# Antibody Fv variants against the molybdopterin synthase sulfur carrier subunit

The target was the molybdopterin synthase sulfur carrier subunit: MKILLFGIAKDIAGAPVIQVDAPVAKVAALKEHLYQQYPRLRELKSCMIAVNKVYATDDAALQPDDEIAVIPPVSGG

The starting Fv, with heavy (HC) and light (LC) chains each numbered sequentially, was: VH: QVQLVQSGAEVKKPGASVKVSCKASGYTFTDYILHWVRQAPGQGLEWVGWIDPYRDYSFYAQKFRGRVTMTRDTSISTAYMELSRLRSDDTAVYYCARVLGDYSMTDLAYWGRGTLVTVSS VL: QAVLTQPPSVSGAPGQRVTISCTGSSSNNIEDYNVQWYQQLPGTAPKLLIYGDDERPSGVPDRFSGSKSGTSASLAITGLQAEDEADYYCQSIFFNSLEVVFGGGTQLTVL

Co-folded model of the target and the binder:
Amino acid sequence: MKILLFGIAKDIAGAPVIQVDAPVAKVAALKEHLYQQYPRLRELKSCMIAVNKVYATDDAALQPDDEIAVIPPVSGG
Amino acid sequence: QVQLVQSGAEVKKPGASVKVSCKASGYTFTDYILHWVRQAPGQGLEWVGWIDPYRDYSFYAQKFRGRVTMTRDTSISTAYMELSRLRSDDTAVYYCARVLGDYSMTDLAYWGRGTLVTVSS
Amino acid sequence: QAVLTQPPSVSGAPGQRVTISCTGSSSNNIEDYNVQWYQQLPGTAPKLLIYGDDERPSGVPDRFSGSKSGTSASLAITGLQAEDEADYYCQSIFFNSLEVVFGGGTQLTVL
Repeated sequence: MKILLFGIAKDIAGAPVIQVDAPVAKVAALKEHLYQQYPRLRELKSCMIAVNKVYATDDAALQPDDEIAVIPPVSGG
Repeated sequence: QVQLVQSGAEVKKPGASVKVSCKASGYTFTDYILHWVRQAPGQGLEWVGWIDPYRDYSFYAQKFRGRVTMTRDTSISTAYMELSRLRSDDTAVYYCARVLGDYSMTDLAYWGRGTLVTVSS
Repeated sequence: QAVLTQPPSVSGAPGQRVTISCTGSSSNNIEDYNVQWYQQLPGTAPKLLIYGDDERPSGVPDRFSGSKSGTSASLAITGLQAEDEADYYCQSIFFNSLEVVFGGGTQLTVL
């Protein structure tokens, strides 16, 4: 599945978009996969996920063609 | 010299739509998030949403979801906010604002002068 | 509905120190999220004074300072000047919806 990265998440991953091929069924599983791959994301106090442009909780189900966005609401440049 | 130049005042009737423009200059338009924020007369600031002009990705406040569309034209460095099914309580000054840095999401460092939209029957 | 609570008004004499509080609710826990502060002079757009709880953008004098402790943030203005008479807004994020939220605003009067 394709993951859009915003803000500091782009710098942490080194790209504005990444591919996750692991079988993740829920937002919580996706977050844990991303934290294992990019430990600096775990250090953010907020790593919020939007699914199809709507905020998604950790228990939200994911479909293979969902539009996933990682939106860390941080300030500073 | 970051500048955000907004379109002129609009007068609309209830049920109409309005499209406000925000022309950016002095920086790389696609590198920064732009927000839209409104302020009703004598009232505080209210967030409408933001757009990433690089990928044309927008995120709206729940209150406006279904009535607002944020777009951009990168060839003229211009962002747009369209609000439909207007009602009298949509009367406000509408601001565009750019985030401080290219990794910033919420710190609104550069503001347009605002566009007054008046909705009256 | 997300709420950041500010006093409606504060006042001070020239040269004095004033503070403006910004208190989050359980639905927008500002302890974990950056707080911004804006100054709005009459008839003008807001101006960013403080970002990231306590950072000043270039051109903002050091007599403006931000701080945060627990669920409350504070803007301090020292050496109060007549030109500081304005409305001041705090701003954070509503973490369970990704929405930006502003406080209700504080009118500062310089006596």

All structures and binding effects here are model predictions, and experiments might show otherwise.

## 1. LC D32E and LC F95E

LC D32 in CDR-L1 lay against target K45, and LC F95 in CDR-L3 against target M48. Replacing both with glutamate gave a predicted gain in affinity, and this mutant became the incumbent. E32 only grazed K45 and E95 had no stable partner, but neighboring LC N96 now contacted and hydrogen-bonded to target Y55. An adjustment of CDR-L3 may have helped, although neither replacement was tested alone.

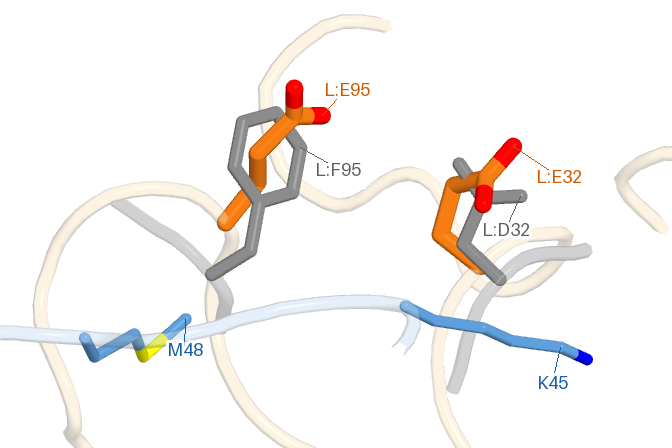
LC D32E and LC F95E are shown with old side chains in gray, new ones in orange, and target K45 and M48 in blue. Throughout, dashed lines are the polar contacts of just the one model drawn; the text goes by what most predictions agree on, which may be fewer bonds.

## 2. HC D107S and LC N96R

HC D107 in CDR-H3 touched target S75 and hydrogen-bonded to the G76 backbone, while LC N96 bonded to target Y55. With serine and arginine in their places, the modelled result was a large loss of binding. S107 and R96 merely brushed S75 and Y55, respectively, and HC S104 and M105 lost their hydrogen bonds to the target's C-terminal tail. A loosened hold on the tail was a plausible cause, though the arginine may have contributed.

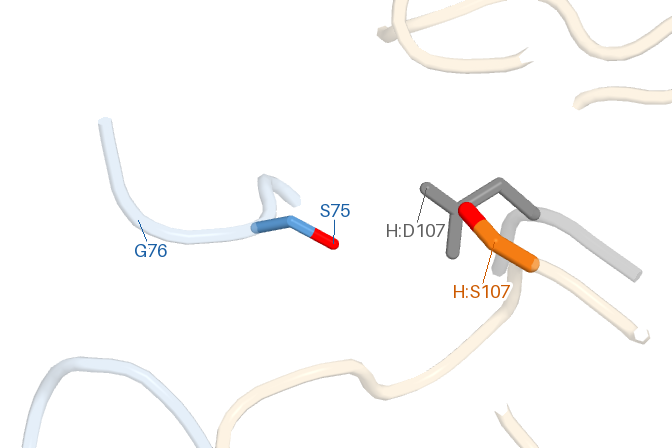
HC D107S is shown beside target S75 and G76.

## 3. LC Y51R

The framework residue LC Y51 rested on target G76. Its replacement by arginine worsened predicted binding. R51 found no lasting contact, HC D107 let go of target S75 and G76, and HC M105 lost its backbone bond to target V74. The flat ring probably supported the glycine-rich tail in a way that a flexible, charged side chain could not.

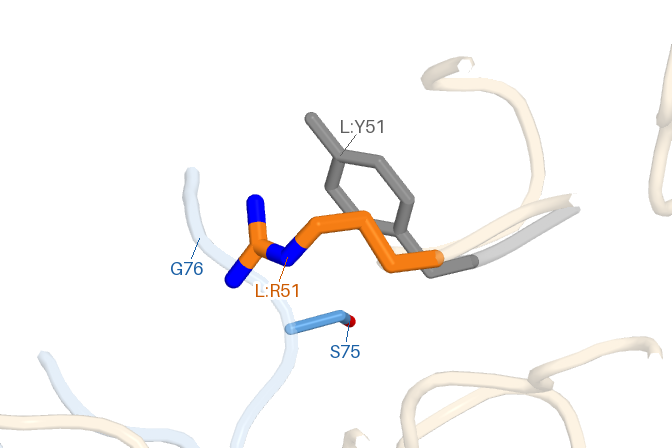
LC Y51R is shown with target S75 and G76.

## 4. HC R55L

HC R55 in CDR-H2 hydrogen-bonded to the backbone of target L5 and P16 and touched F6, but sat near the positive charge of target K10. Leucine appeared favorable to binding in the model and was carried forward. L55 lay against F6 and P16, while LC N96 lost contact with target Y55. Relief of charge repulsion, together with nonpolar packing, probably outweighed the lost hydrogen bonds.

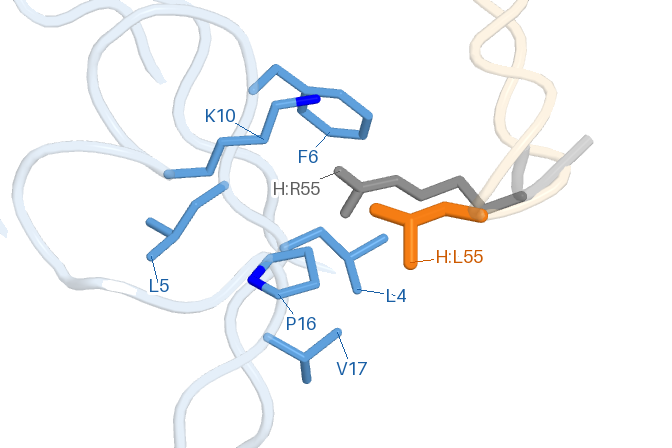
HC R55L is shown among target L5, F6, K10 and P16.

## 5. HC Y57F and HC D107S

HC Y57 in CDR-H2 covered target L4, F6, K53, E67 and A69, and HC D107 held target S75 and G76. With both replaced, binding was predicted to be severely compromised. F57 kept the tyrosine's partners, whereas S107 disengaged, and HC F59 and Y103 lost some packing. Suspicion fell on D107S, which was shared with mutant 2, although neither mutant isolated it.

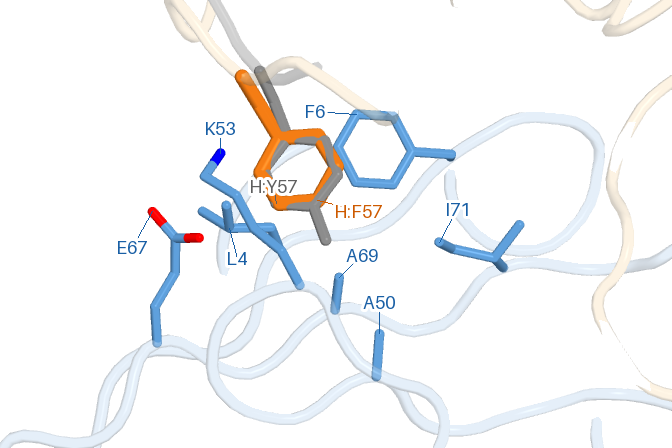
HC Y57F is shown against target L4, F6, K53, E67 and A69.

## 6. LC E32D and LC E95N

In the incumbent, LC E32 lightly touched target K45, and LC E95 skimmed target M48 and Y55. The mutant with aspartate and asparagine showed essentially no change in computed affinity and was not kept. D32 and N95 stayed in marginal contact with K45 and M48, respectively, suggesting that neither position specifically needed glutamate.

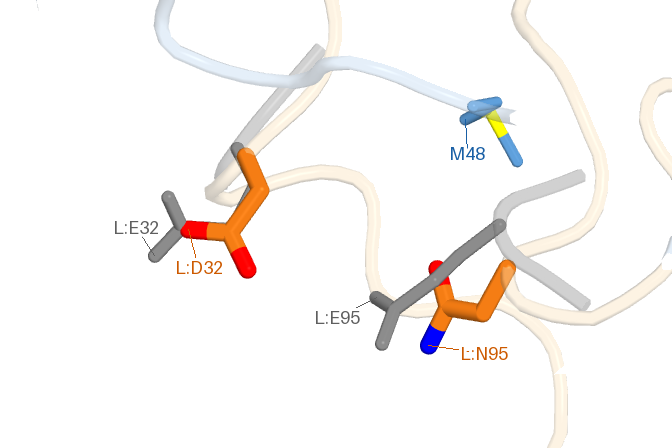
LC E95N and LC E32D are shown with target M48.

## 7. HC D102N and LC L98E

HC D102 in CDR-H3 just reached target K10, while LC L98 in CDR-L3 sat on target M48, Y55 and I71. When the binder took on asparagine and glutamate, predicted binding fell sharply. N102 behaved much like the aspartate. E98 exchanged I71 for target P73, and HC F59 lost target A50 and V54. The cost of placing a carboxylate on a largely nonpolar patch was a likely, but unisolated, explanation.

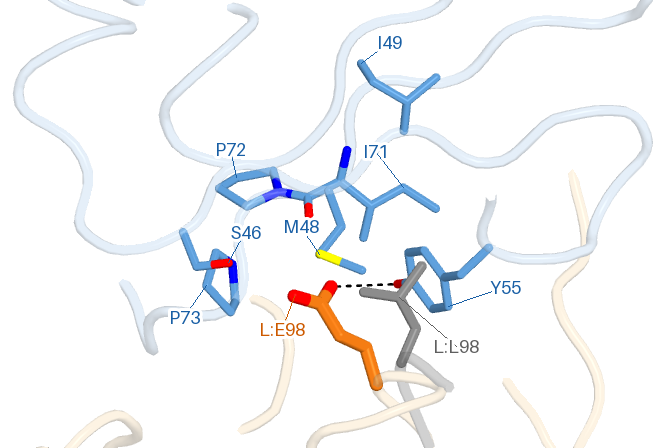
LC L98E is shown near target M48, Y55, I71 and P73.

## 8. HC F59I and HC M105F

HC F59 in CDR-H2 contacted target A50, K53 and V54, while HC M105 in CDR-H3 contacted target F6 and G7 and bonded to the V74 backbone. The paired replacements seemed inconsequential for modelled binding, and the incumbent stood. I59 met target K53 and Y55, and F105 shifted to target M48, I71 and P73 while keeping the backbone bond. Contacts were both gained and lost elsewhere, so the changes may have offset one another.

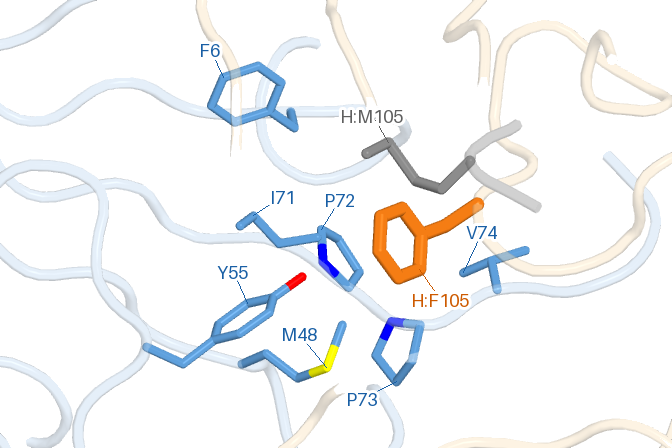
HC M105F is shown among target F6, M48, I71, P73 and V74.

## 9. LC L98Y

LC L98, which lay on target M48, Y55 and I71, was replaced by tyrosine. Binding was expected to be compromised. Like the glutamate before it, Y98 reached target P73 instead of I71, and HC F59 again lost target A50 and V54. The larger ring probably fitted poorly and disturbed the adjacent HC packing.

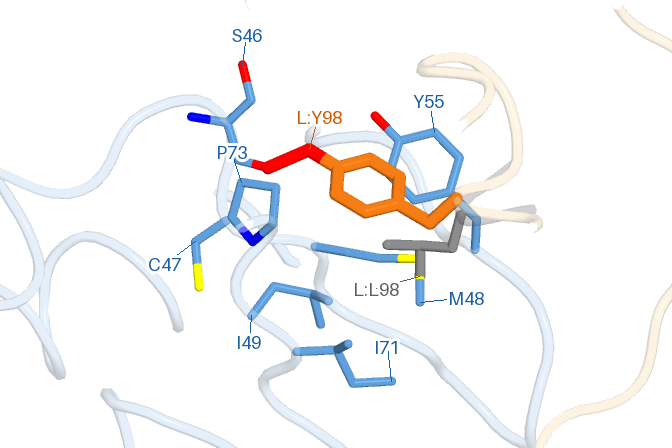
LC L98Y is shown beside target M48, Y55, I71 and P73.

## 10. HC Y54W and HC F59H

In CDR-H2, HC Y54 touched target P16, and HC F59 spanned target A50, K53 and V54. The double mutant showed a large predicted loss in affinity. W54 stayed on P16, but H59 contacted only target Y55, and HC M105 lost its bond to target V74. The more polar histidine may have suited this site less well than phenylalanine or isoleucine, though the bulk of the tryptophan could also have mattered.

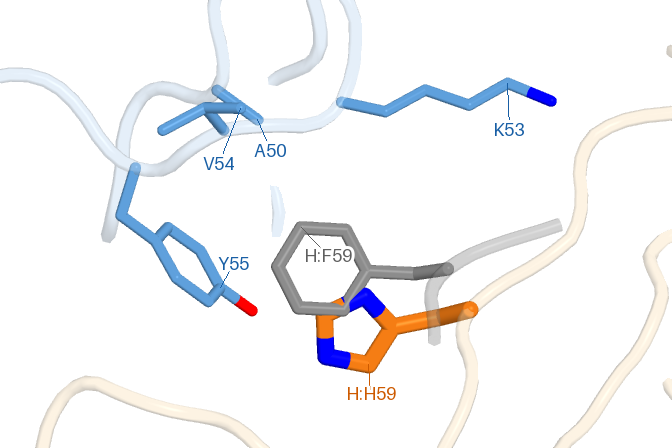
HC F59H is shown with target A50, K53, V54 and Y55.

## 11. HC W50Y

HC W50 in CDR-H2 bridged F6 and I71 on the target's strands. With tyrosine there, the computed result was a severe loss of binding. The complex could not be modelled reliably, so no new contacts could be assigned. The broad indole presumably covered this hydrophobic surface better than the smaller phenol could.

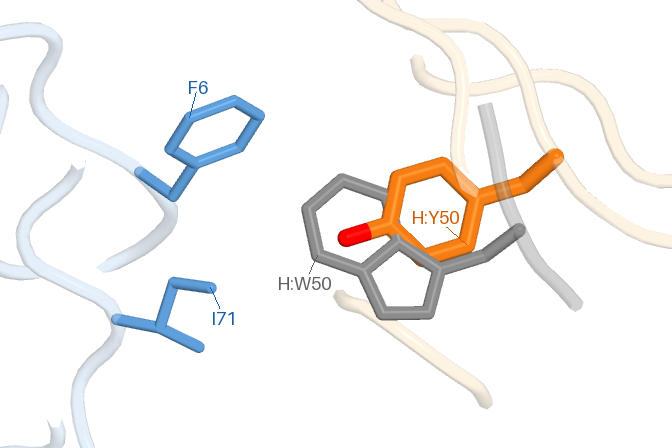
HC W50Y is shown with target F6 and I71.

## 12. LC N34D and LC L98A

LC N34 in CDR-L1 hydrogen-bonded to target S75, and LC L98 touched target M48, Y55 and I71. Replacing them with aspartate and alanine improved predicted binding, and both were carried forward. D34 kept the bond to S75, added one to its backbone and packed against it. A98 touched only M48, while LC I93 also reached M48 and the LC E95 backbone bonded to target Y55. The carboxylate may have secured the tail while alanine let CDR-L3 settle closer, but their contributions could not be separated.

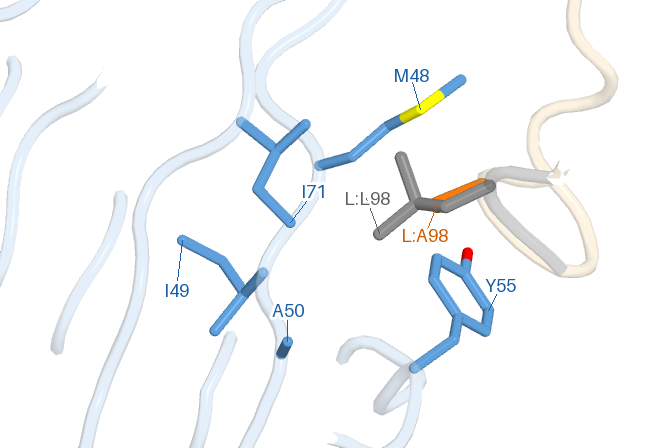
LC L98A is shown near target M48, Y55 and I71.

## 13. LC E32D and LC Y33F

In CDR-L1, LC E32 grazed target K45, and LC Y33 lay across target S46, M48 and P73. The replacements appeared to make little difference to computed binding and were not adopted. D32 met K45 more fully, and F33 kept the tyrosine's partners, suggesting that the ring mattered more than its hydroxyl.

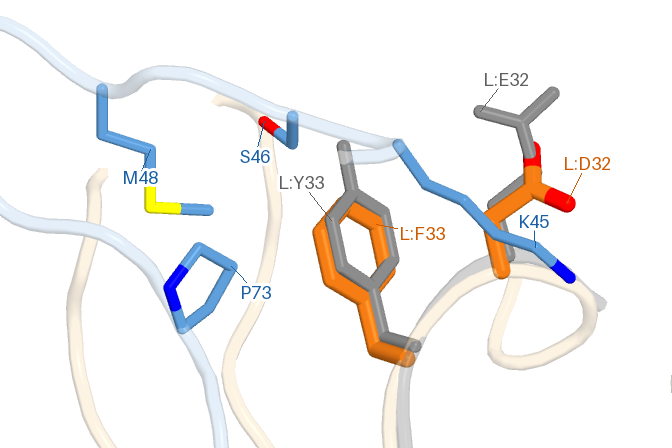
LC Y33F and LC E32D are shown with target K45, S46, M48 and P73.

## 14. HC I33T

HC I33 in CDR-H1 made only glancing contact with target F6. With threonine there, binding was predicted to be essentially untouched, and the incumbent remained. T33 had no persistent partner, while HC L55 gained target V17. The isoleucine had probably contributed little.

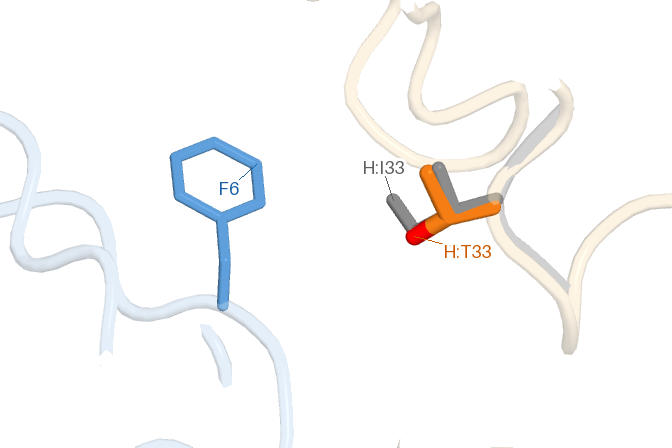
HC I33T is shown beside target F6.

## 15. HC D102E and LC E31Q

HC D102 brushed target K10 and G77, and LC E31 in CDR-L1 had no stable target contact. The mutant showed no appreciable change in predicted affinity and was not retained. E102 kept the same faint contacts, Q31 just reached target K45, and HC Y103 lost a hydrogen bond to target D11. Both positions seemed peripheral enough to tolerate conservative changes.

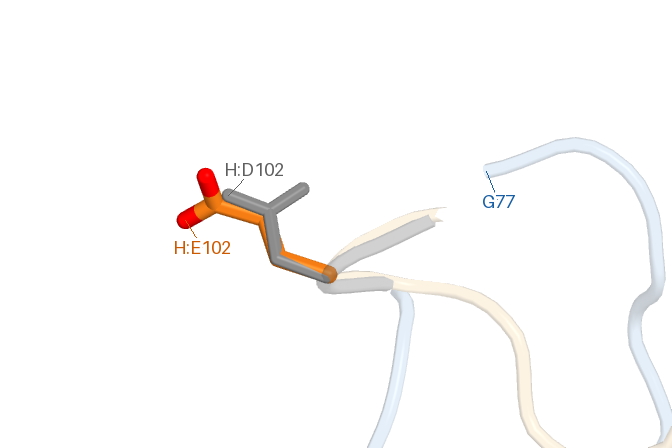
HC D102E is shown with target G77.

## Final design and target preferences

The best design was mutant 12, which carried HC R55L with LC D32E, N34D, F95E and L98A. It ranked far above the start in predicted binding, and its interface was modelled with confidence.

Its sequence was: VH: QVQLVQSGAEVKKPGASVKVSCKASGYTFTDYILHWVRQAPGQGLEWVGWIDPYLDYSFYAQKFRGRVTMTRDTSISTAYMELSRLRSDDTAVYYCARVLGDYSMTDLAYWGRGTLVTVSS VL: QAVLTQPPSVSGAPGQRVTISCTGSSSNNIEEYDVQWYQQLPGTAPKLLIYGDDERPSGVPDRFSGSKSGTSASLAITGLQAEDEADYYCQSIFENSAEVVFGGGTQLTVL

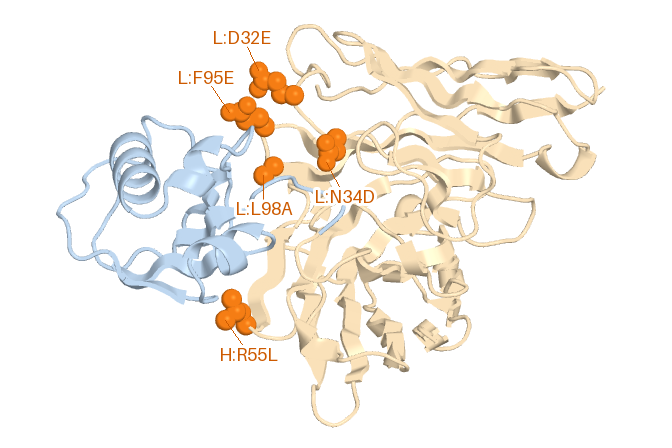
The whole final complex is shown with the target in pale blue, the binder in pale orange, and side chains that differ from the start as orange spheres.

The predictions favored aromatic and nonpolar cover over the target's strands and adjoining loops: HC W50 on F6 and I71, a ring at HC 57 across L4, F6 and A69, and a hydrophobic residue at HC 59 near K53. At HC 55, close to target K10, leucine was preferred to arginine. Around target M48, they favored a ring at LC 33 and, in combination with LC D34, a small side chain at LC 98.

The target's tail called for polar partners. The best model held S75 and G76 with aspartates at LC 34 and HC 107, supported by HC S104, the HC M105 backbone and the ring of LC Y51. HC 33 and 102 and LC 31, 32 and 95 appeared more tolerant.

The predictions argued against tyrosine at HC 50 or LC 98 and arginine at LC 51. On evidence from paired replacements only, they also disfavored serine at HC 107, histidine at HC 59 and a negative charge at LC 98.